# Fitting an antibody to a copper ion binding protein

The target, a copper ion binding protein from Granulicatella (possibly one domain of it): MIKEFKVEGLKCSGCAKAVENAVSAVEGVEKASVDFEAKKLTVEFLQDKAEEQKIIEAVSKAGYQAELA

The starting antibody Fv: VH: EVQLVESGGGLVQPGGSLRLSCAASGFTSSTPFMHWVRQAPGKGLEWVASINSLAGITSYADSVKGRFTISADTSKNTAYLQMNSLRAEDTAVYYCAREEFGTNPLGDSSDSYIAYWGQGTLVTVSS VL: DIQMTQSPSSLSASVGDRVTITCRASQSISSYLAWYQQKPGKAPKLLIYSASRLQSGVPSRFSGSRSGTDFTLTISSLQPEDFATYYCQQDRSLPFTFGQGTKVEIK

Predicted complex (target, then binder):
């Protein structure tokens, strides 16, 4: 299952990597990818293992903000 | 209720060092970046450095790379700018600035933006 | 490098006039543009964010608009307290860059 999020606070490519790393560590996430130019996070889940709120929380703990697109 | 207060400015000789502080209070949410922006006397605004301490991200203007170091102590809500090898062209009022995340009740996102500025601290680099 | 070209560099106007200040980005910045007001000896104050959104507490005579890479700040009816210098700033990406400023003088 694939979900897309708008990410706020991305001001450089290093920001994108920080968000990818934080989201990839969430249980049930198979792949996390940030497109810096689009300010967009794409997350691949293992079935319904990871919930959208856990992604939002992980991004918040990394110092950014996400909302479902 | 929100406030940013800079301190640490002063007169210093070329080649000297200063450490600026920016103390934040009244903020209820973590924001992604704190910034230093400077303004030379009679001139425009110039971005100097940024930090997102939660992400471990720092960034510097080319004019200050290798000489200035931005840091933060999140437990004190304080950002710092360590300025080494100061030059006459570093003479400016230094502002700290803080972003706010956008909110969108209609579901359209907005990005973060600089919403808050301190009153600035003057750094004068002169023989 | 995203360069911001602001015009005019200064203007004089009477109370009640409509004032327009423009800013052009050297490349697309979407709507990631802010407008600031700065009075002598004071810090900048945010007026407009995201090109057209009015910051809380800012009078409604201020507005912002975008056409491609051209951005406009408008003061619909200039007031005596609007004597200040105005700056645009792109906040799409670091390094942040500012226009050179527009000084508005009241006759």
């Amino acid at each position: 299952m694939i979900k897309e999020f708008k990410v706020e606070g991305l001001k450089c490519s290093g920001c994108a990597k920080a968000v990818e790393n934080a989201v990839s560590a969430v249980e049930g996430v198979e792949k996390a990818s940030v497109d810096f130019e689009a300010k967009k996070l794409t997350v691949e889940f293992l079935q319904d293992k990871a919930e959208e709120q856990k992604i939002i929380e992980a991004v918040s703990k990394a110092g950014y903000q996400a909302e479902l697109a | 209720e929100v406030q940013l207060v800079e301190s640490g400015g002063g007169l210093v000789q070329p080649g000297g060092s200063l450490r600026l502080s920016c103390a934040a209070s009244g903020f209820t949410s973590s924001t992604p970046f704190m910034h230093w922006v400077r303004q030379a006397p009679g001139k425009g605004l110039e971005w100097v450095a940024s930090i997102n301490s939660l992400a471990g991200i720092t960034s510097y203007a080319d004019s200050v790379k290798g000489r200035f170091t931005i840091s933060a102590d999140t437990s004190k809500n304080t950002a710092y700018l360590q300025m080494n090898s100061l030059r006459a062209e570093d003479t400016a009022v230094y502002y700290c600035a803080r972003e706010e995340f956008g909110t969108n009740p209609l579901g359209d996102s907005s990005d973060s933006y600089i919403a808050y500025w301190g009153q600035g601290t003057l750094v004068t680099v002169s023989s | 490098d995203i360069q911001m070209t602001q015009s005019p560099s200064s203007l004089s106007a009477s109370v009640g006039d409509r004032v327009t200040i423009t800013c052009r980005a050297s490349q697309s910045i979407s709507s990631y543009l802010a407008w600031y007001q700065q009075k002598p000896g004071k810090a900048p104050k945010l007026l407009i964010y995201s090109a057209s959104r009015l910051q809380s507490g800012v009078p409604s005579r201020f507005s912002g608009s975008r056409s491609g890479t051209d951005f406009t700040l408008t003061i619909s009816s200039l007031q005596p307290e609007d004597f200040a210098t105005y700056y645009c700033q792109q906040d799409r990406s670091l390094p942040f860059t500012f226009g050179q400023g527009t000084k508005v003088e009241i006759k």

H: and L: mark the antibody's heavy and light chains, each numbered sequentially; unprefixed residues belong to the target. The site centres on Lys11, which both chains contact. The heavy chain also covers Glu8 and Ala62 through Gln65, while the light chain meets Phe36, Glu37 and Lys39.

Every structure and binding outcome here comes from computation, not experiment. Each variant modifies the working design, the best so far.

## The loops around Lys11

What happens when CDR-L3 changes L:arginine 92 to histidine and L:serine 93 to aspartate? Computed binding goes down. Histidine keeps the hydrogen bonds but loses the salt bridge to Glu37, and aspartate puts a negative charge near that same glutamate. Both plausibly hurt.

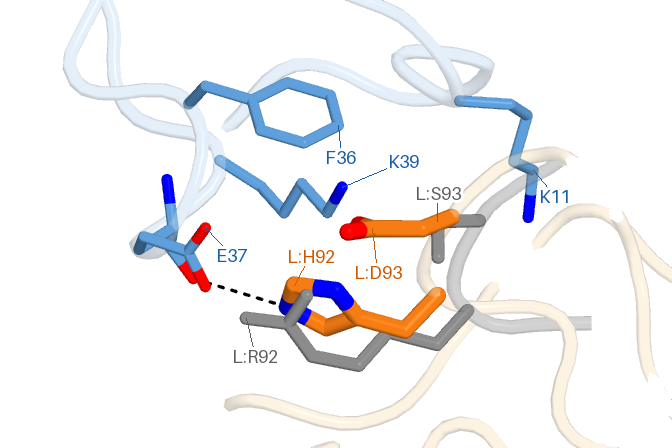
L:Arg92 to histidine and L:Ser93 to aspartate, with old side chains gray, new ones orange, and target residues including Phe36 and Glu37 blue. The close-ups each come from a single predicted structure, whose polar contacts are dashed; only those that persist from model to model count as bonds in the text.

How about H:phenylalanine 33 to tyrosine, H:leucine 54 to phenylalanine, H:serine 109 to threonine and L:phenylalanine 96 to tryptophan? The set is predicted to be very damaging. Side chains lying against Lys11, Cys15 and Gly63 grow, so crowding is possible, but no reliable structure emerges to confirm it.

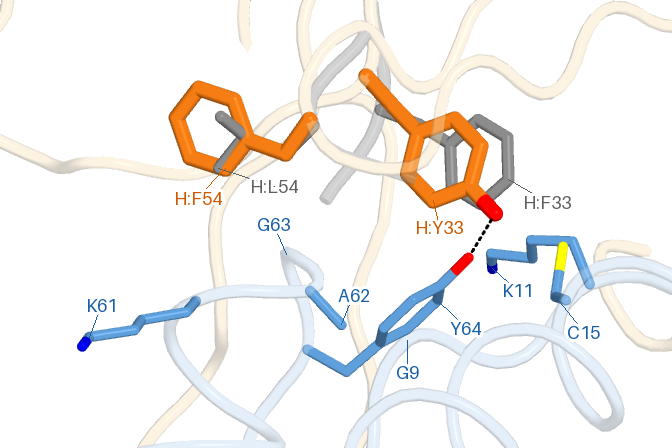
H:Phe33 to tyrosine and H:Leu54 to phenylalanine, near Lys11, Cys15 and Gly63.

What comes of H:asparagine 52 to alanine, L:serine 93 to glutamine, L:leucine 94 to phenylalanine and L:phenylalanine 96 to tyrosine? Computed binding goes up, and this becomes the working design. In CDR-H2, alanine gives up hydrogen bonds to Gly63 and Tyr64, while the new CDR-L3 residues still rest against Phe36 and Lys11. That lysine gains a salt bridge from H:Glu99 and a hydrogen bond from H:Ser112, which may outweigh the loss.

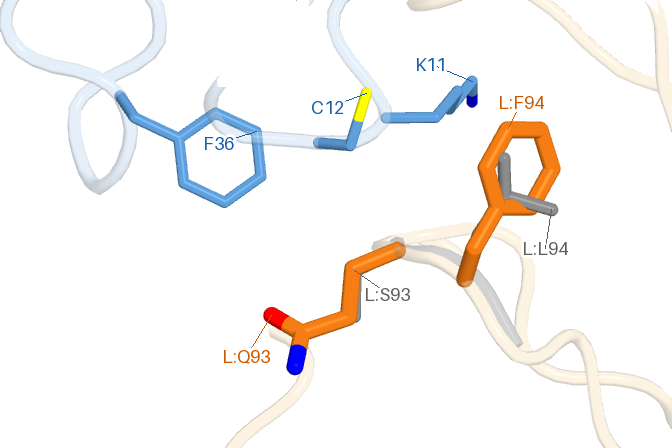
L:Leu94 to phenylalanine and L:Ser93 to glutamine, beside Lys11, Cys12 and Phe36.

And H:proline 32 to leucine with H:glutamate 99 to tryptophan? By the model, this variant is far less likely to bind, and its placement is uncertain. The CDR-H1 proline only grazed Gly9 and Gly63, but the glutamate supplied a salt bridge to Lys11 that tryptophan cannot make.

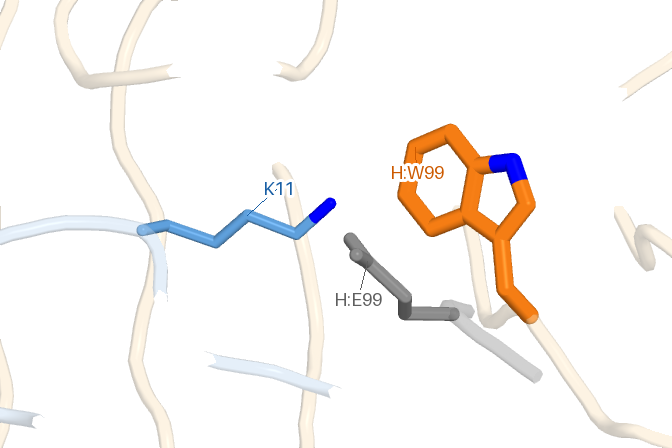
H:Glu99 to tryptophan near Lys11, overlaid on the earlier design's pose.

What follows from H:glycine 102 to serine, H:leucine 106 to aspartate, L:glutamine 93 to serine and L:phenylalanine 94 to leucine? Computed binding falls sharply, leaving no dependable structure. The light-chain changes restore the original residues facing Phe36 and Lys11. In CDR-H3, replacing the flexible glycine might disturb its backbone hydrogen bond to Glu8.

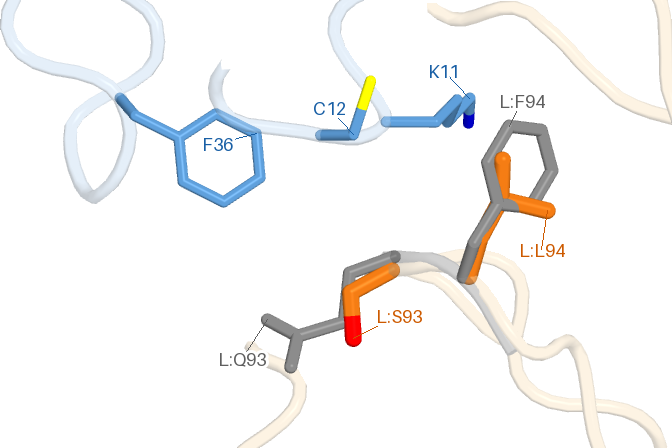
L:Phe94 to leucine and L:Gln93 to serine near Lys11 and Phe36, overlaid on the earlier pose.

How do H:glycine 102 to methionine, H:serine 109 to threonine, H:serine 112 to arginine and L:tyrosine 96 to tryptophan fare? They are predicted to destabilize the complex greatly. The new contacts are unclear, but a long, positive arginine seems a poor substitute for a serine that hydrogen-bonds to Lys11. Methionine and tryptophan also add bulk at positions facing Glu8 and Lys11.

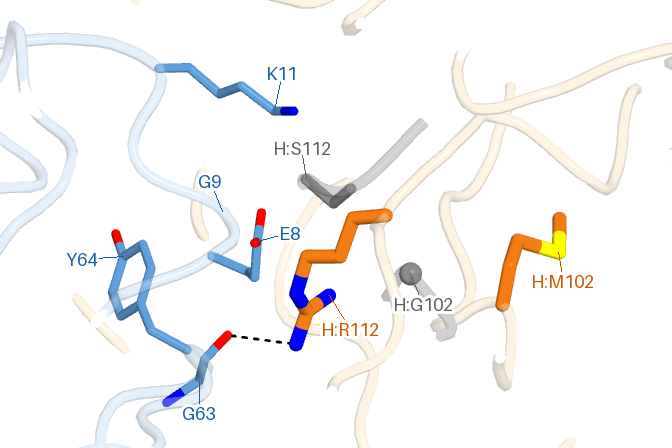
H:Ser112 to arginine and H:Gly102 to methionine, with Glu8, Lys11 and Tyr64.

## The Tyr64 side and its neighbours

What do H:serine 30 to arginine and H:leucine 106 to glycine do? The pair is predicted to be advantageous, and both join the working design. Where serine made no lasting contact, the longer arginine reaches from CDR-H1 to hydrogen-bond with Ser60 and the backbone of Gly63 and Tyr64. H:Ser112 loses a hydrogen bond to Lys11. The arginine's reach may explain the gain, though H:Gly106, still off the target, could help by freeing CDR-H3.

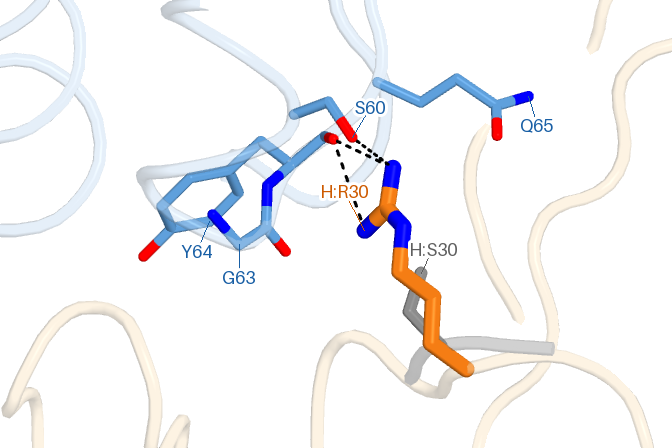
H:Ser30 to arginine, beside Ser60, Gly63 and Tyr64.

What about H:leucine 54 to phenylalanine with H:phenylalanine 101 to asparagine? Computed binding drops steeply. H:Phe54 only brushes Lys61 and Ala62, whereas leucine sat against Gly63. The small, polar H:Asn101 retains Gln65 but loses the ring's contacts with Glu8 and Tyr64, and H:Arg30 loses its bonds to the target backbone. The whole patch appears to loosen.

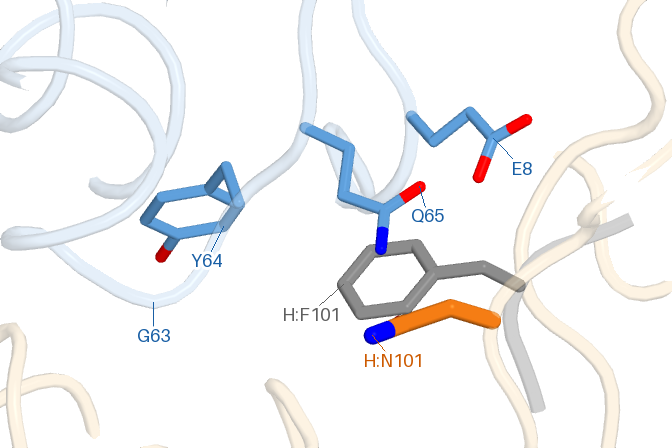
H:Phe101 to asparagine, among Glu8, Tyr64 and Gln65.

Where do H:alanine 52 to valine, H:phenylalanine 101 to glycine, H:aspartate 111 to phenylalanine and H:serine 112 to arginine lead? The model finds binding much less likely and cannot settle on an arrangement. Alanine only skimmed Tyr64, so suspicion falls on CDR-H3, which sheds the ring at 101, the aspartate's salt bridges to Lys11 and Lys39, and the small serine beside Lys11.

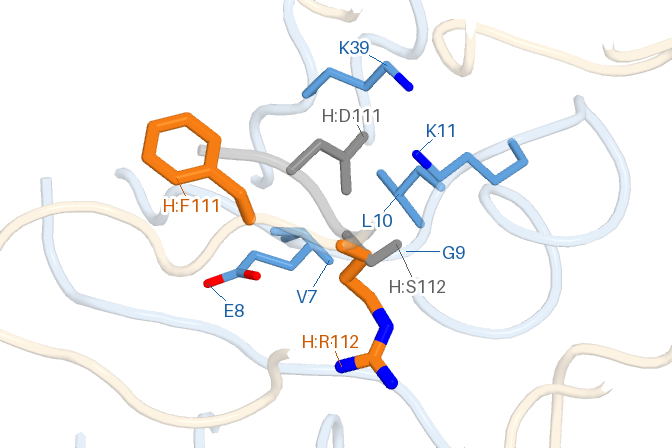
H:Asp111 to phenylalanine and H:Ser112 to arginine near Glu8, Lys11 and Lys39, overlaid on the earlier pose.

What is the effect of H:alanine 55 to glutamine and L:arginine 53 to asparagine? They are predicted to be tolerated, with binding about level, so the working design stays. In CDR-H2, glutamine trades contact with Tyr64 for Ala18 and still hydrogen-bonds to the Ala62 backbone. The CDR-L2 position has no stable contact either way. A new salt bridge between H:Asp108 and Lys6 brings no evident net benefit.

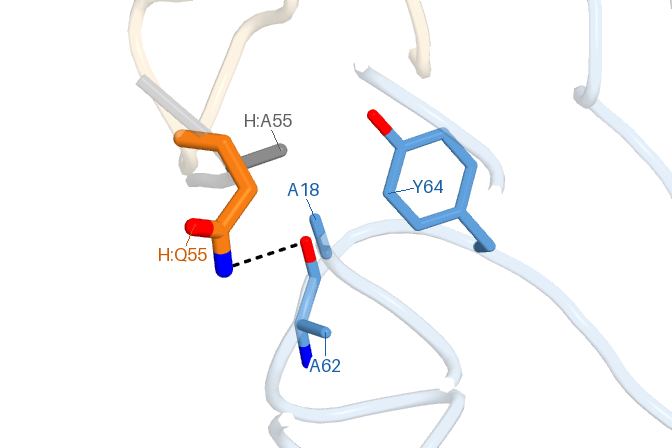
H:Ala55 to glutamine, with Ala18, Ala62 and Tyr64.

## Across the centre to Glu37 and Lys39

How does the complex respond to H:arginine 30 to tyrosine, H:serine 112 to aspartate, L:aspartate 91 to tyrosine and L:phenylalanine 94 to tryptophan? Strong destabilization is predicted. H:Asp112 forms a salt bridge with Lys11 but sits near the negative Glu8, while both light-chain positions keep their backbone bonds to Lys11. H:Tyr30 loses the arginine's contacts, and H:Phe33 shifts from Lys11 and Cys15 to Tyr64. An added charge pair apparently cannot compensate.

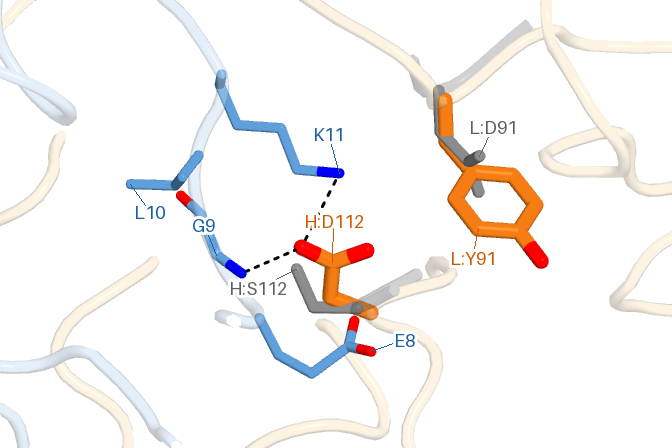
H:Ser112 to aspartate and L:Asp91 to tyrosine, near Glu8 and Lys11.

What of H:leucine 54 to asparagine, H:phenylalanine 101 to tyrosine, H:threonine 103 to histidine and L:arginine 92 to tyrosine? Computed binding goes down a long way. Neutral L:Tyr92 holds Lys39 but loses the salt bridge to Glu37. Across the site, H:Asn54 hardly meets Gly63, H:Tyr101 leaves Tyr64, H:His103 loses a faint touch on Glu8, and H:Arg30 releases the target backbone. No single change can be blamed.

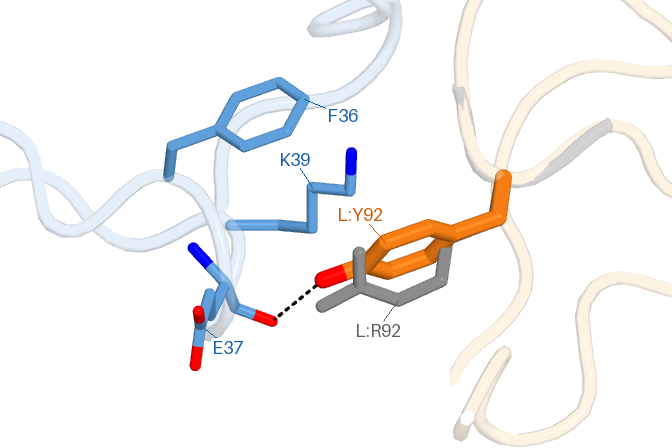
L:Arg92 to tyrosine, beside Phe36, Glu37 and Lys39.

## CDR-H3 and the Glu8 strand

What if H:alanine 55 to glutamine and L:arginine 53 to asparagine accompany H:aspartate 111 to glycine and L:tyrosine 32 to methionine? Together they are predicted to stabilize the complex, and all four enter the working design. The first two made little difference earlier, which points toward the others. In CDR-L1, methionine lies against Lys39 as tyrosine did.

Glycine sacrifices the salt bridges to Lys11 and Lys39, but removes a negative charge beside Glu8 and bonds to that residue through its backbone. H:Ser109 gains a backbone bond to Lys6, although H:Gly102 and H:Arg30 lose bonds. Less repulsion may let CDR-H3 settle along the strand.

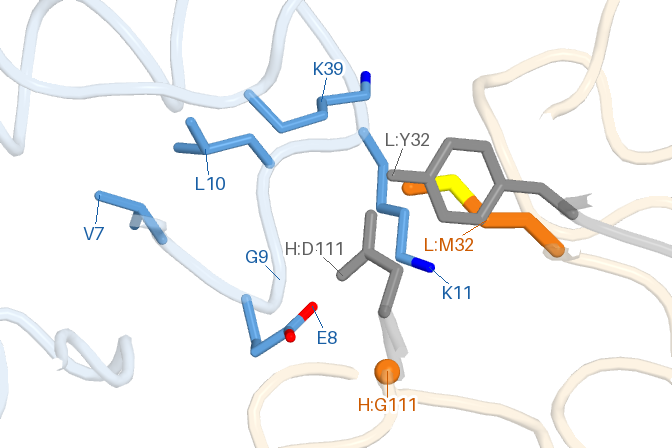
H:Asp111 to glycine and L:Tyr32 to methionine, with Glu8, Lys11 and Lys39.

How do H:serine 110 to aspartate and H:glycine 111 to aspartate compare? This variant is less likely to bind, by the model. H:Asp111 recovers its bond to the Gly9 backbone but no salt bridges. H:Asp110 bonds to Lys6 yet brings negative charge near Glu8, which serine merely grazed. H:Ser109 loses its hydrogen bonds to Lys6 and Glu8, suggesting that repulsion displaces the loop.

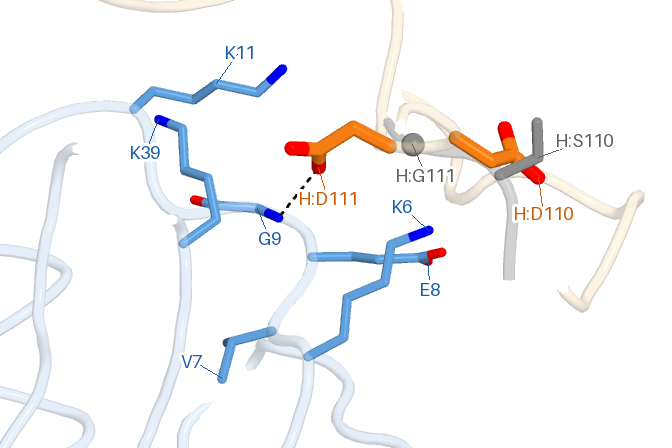
H:Gly111 and H:Ser110 each changed to aspartate, near Lys6, Glu8 and Gly9.

What results from H:arginine 30 to asparagine, H:serine 109 to asparagine, H:glycine 111 to alanine and H:serine 112 to lysine? The prediction is severe damage to binding. The first three positions lose their hold on Ser60, Lys6, Glu8 and Glu67. H:Lys112 touches Gly9 instead of bonding to Lys11, and the H:Glu99 salt bridge disappears, perhaps because the two lysines repel.

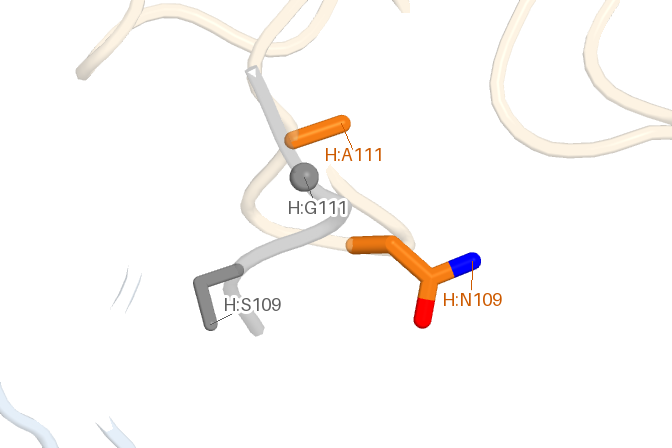
H:Ser109 to asparagine and H:Gly111 to alanine, with the old binder overlaid on the new pose and no target residue close enough to draw.

## The whole interface

The best design comes from the variant that introduces H:Gly111 and L:Met32, and its computed binding is far above the starting antibody's. It also carries H:Arg30, H:Ala52, H:Gln55, H:Gly106, L:Asn53, L:Gln93, L:Phe94 and L:Tyr96.

Its sequence: VH: EVQLVESGGGLVQPGGSLRLSCAASGFTSRTPFMHWVRQAPGKGLEWVASIASLQGITSYADSVKGRFTISADTSKNTAYLQMNSLRAEDTAVYYCAREEFGTNPGGDSSGSYIAYWGQGTLVTVSS VL: DIQMTQSPSSLSASVGDRVTITCRASQSISSMLAWYQQKPGKAPKLLIYSASNLQSGVPSRFSGSRSGTDFTLTISSLQPEDFATYYCQQDRQFPYTFGQGTKVEIK

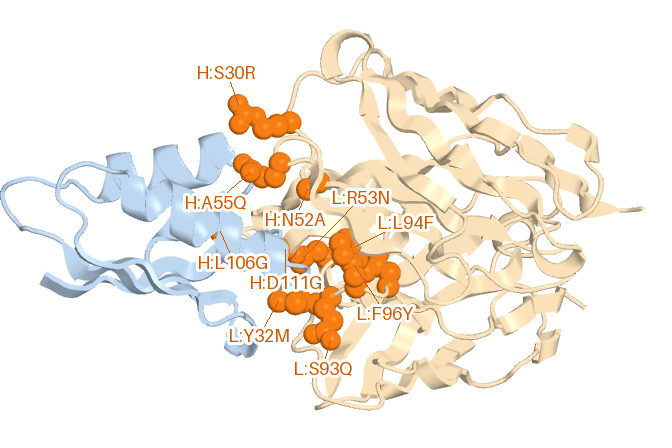
The final complex, with the target pale blue, the binder pale orange, and side chains that differ from the start as orange spheres.

The predictions favor surrounding Lys11 with an acid at H:99, a small hydrogen-bonding residue at H:112, and aromatic rings at H:33, L:94 and L:96. Along Lys6 and Glu8, they favor small, neutral residues such as H:Ser109 and H:Gly111. On the flanks, they prefer L:Arg92 paired with Glu37, H:Arg30 reaching Ser60, and hydrophobic H:Leu54 and H:Phe101 covering Ala62 through Gln65.

They disfavor extra negative charge near Glu8 or Glu37, long positive side chains at H:112, tryptophan at L:96, and replacing H:Glu99, H:Phe101 or H:Gly102. Because every variant combines changes, these preferences for individual positions remain inferences.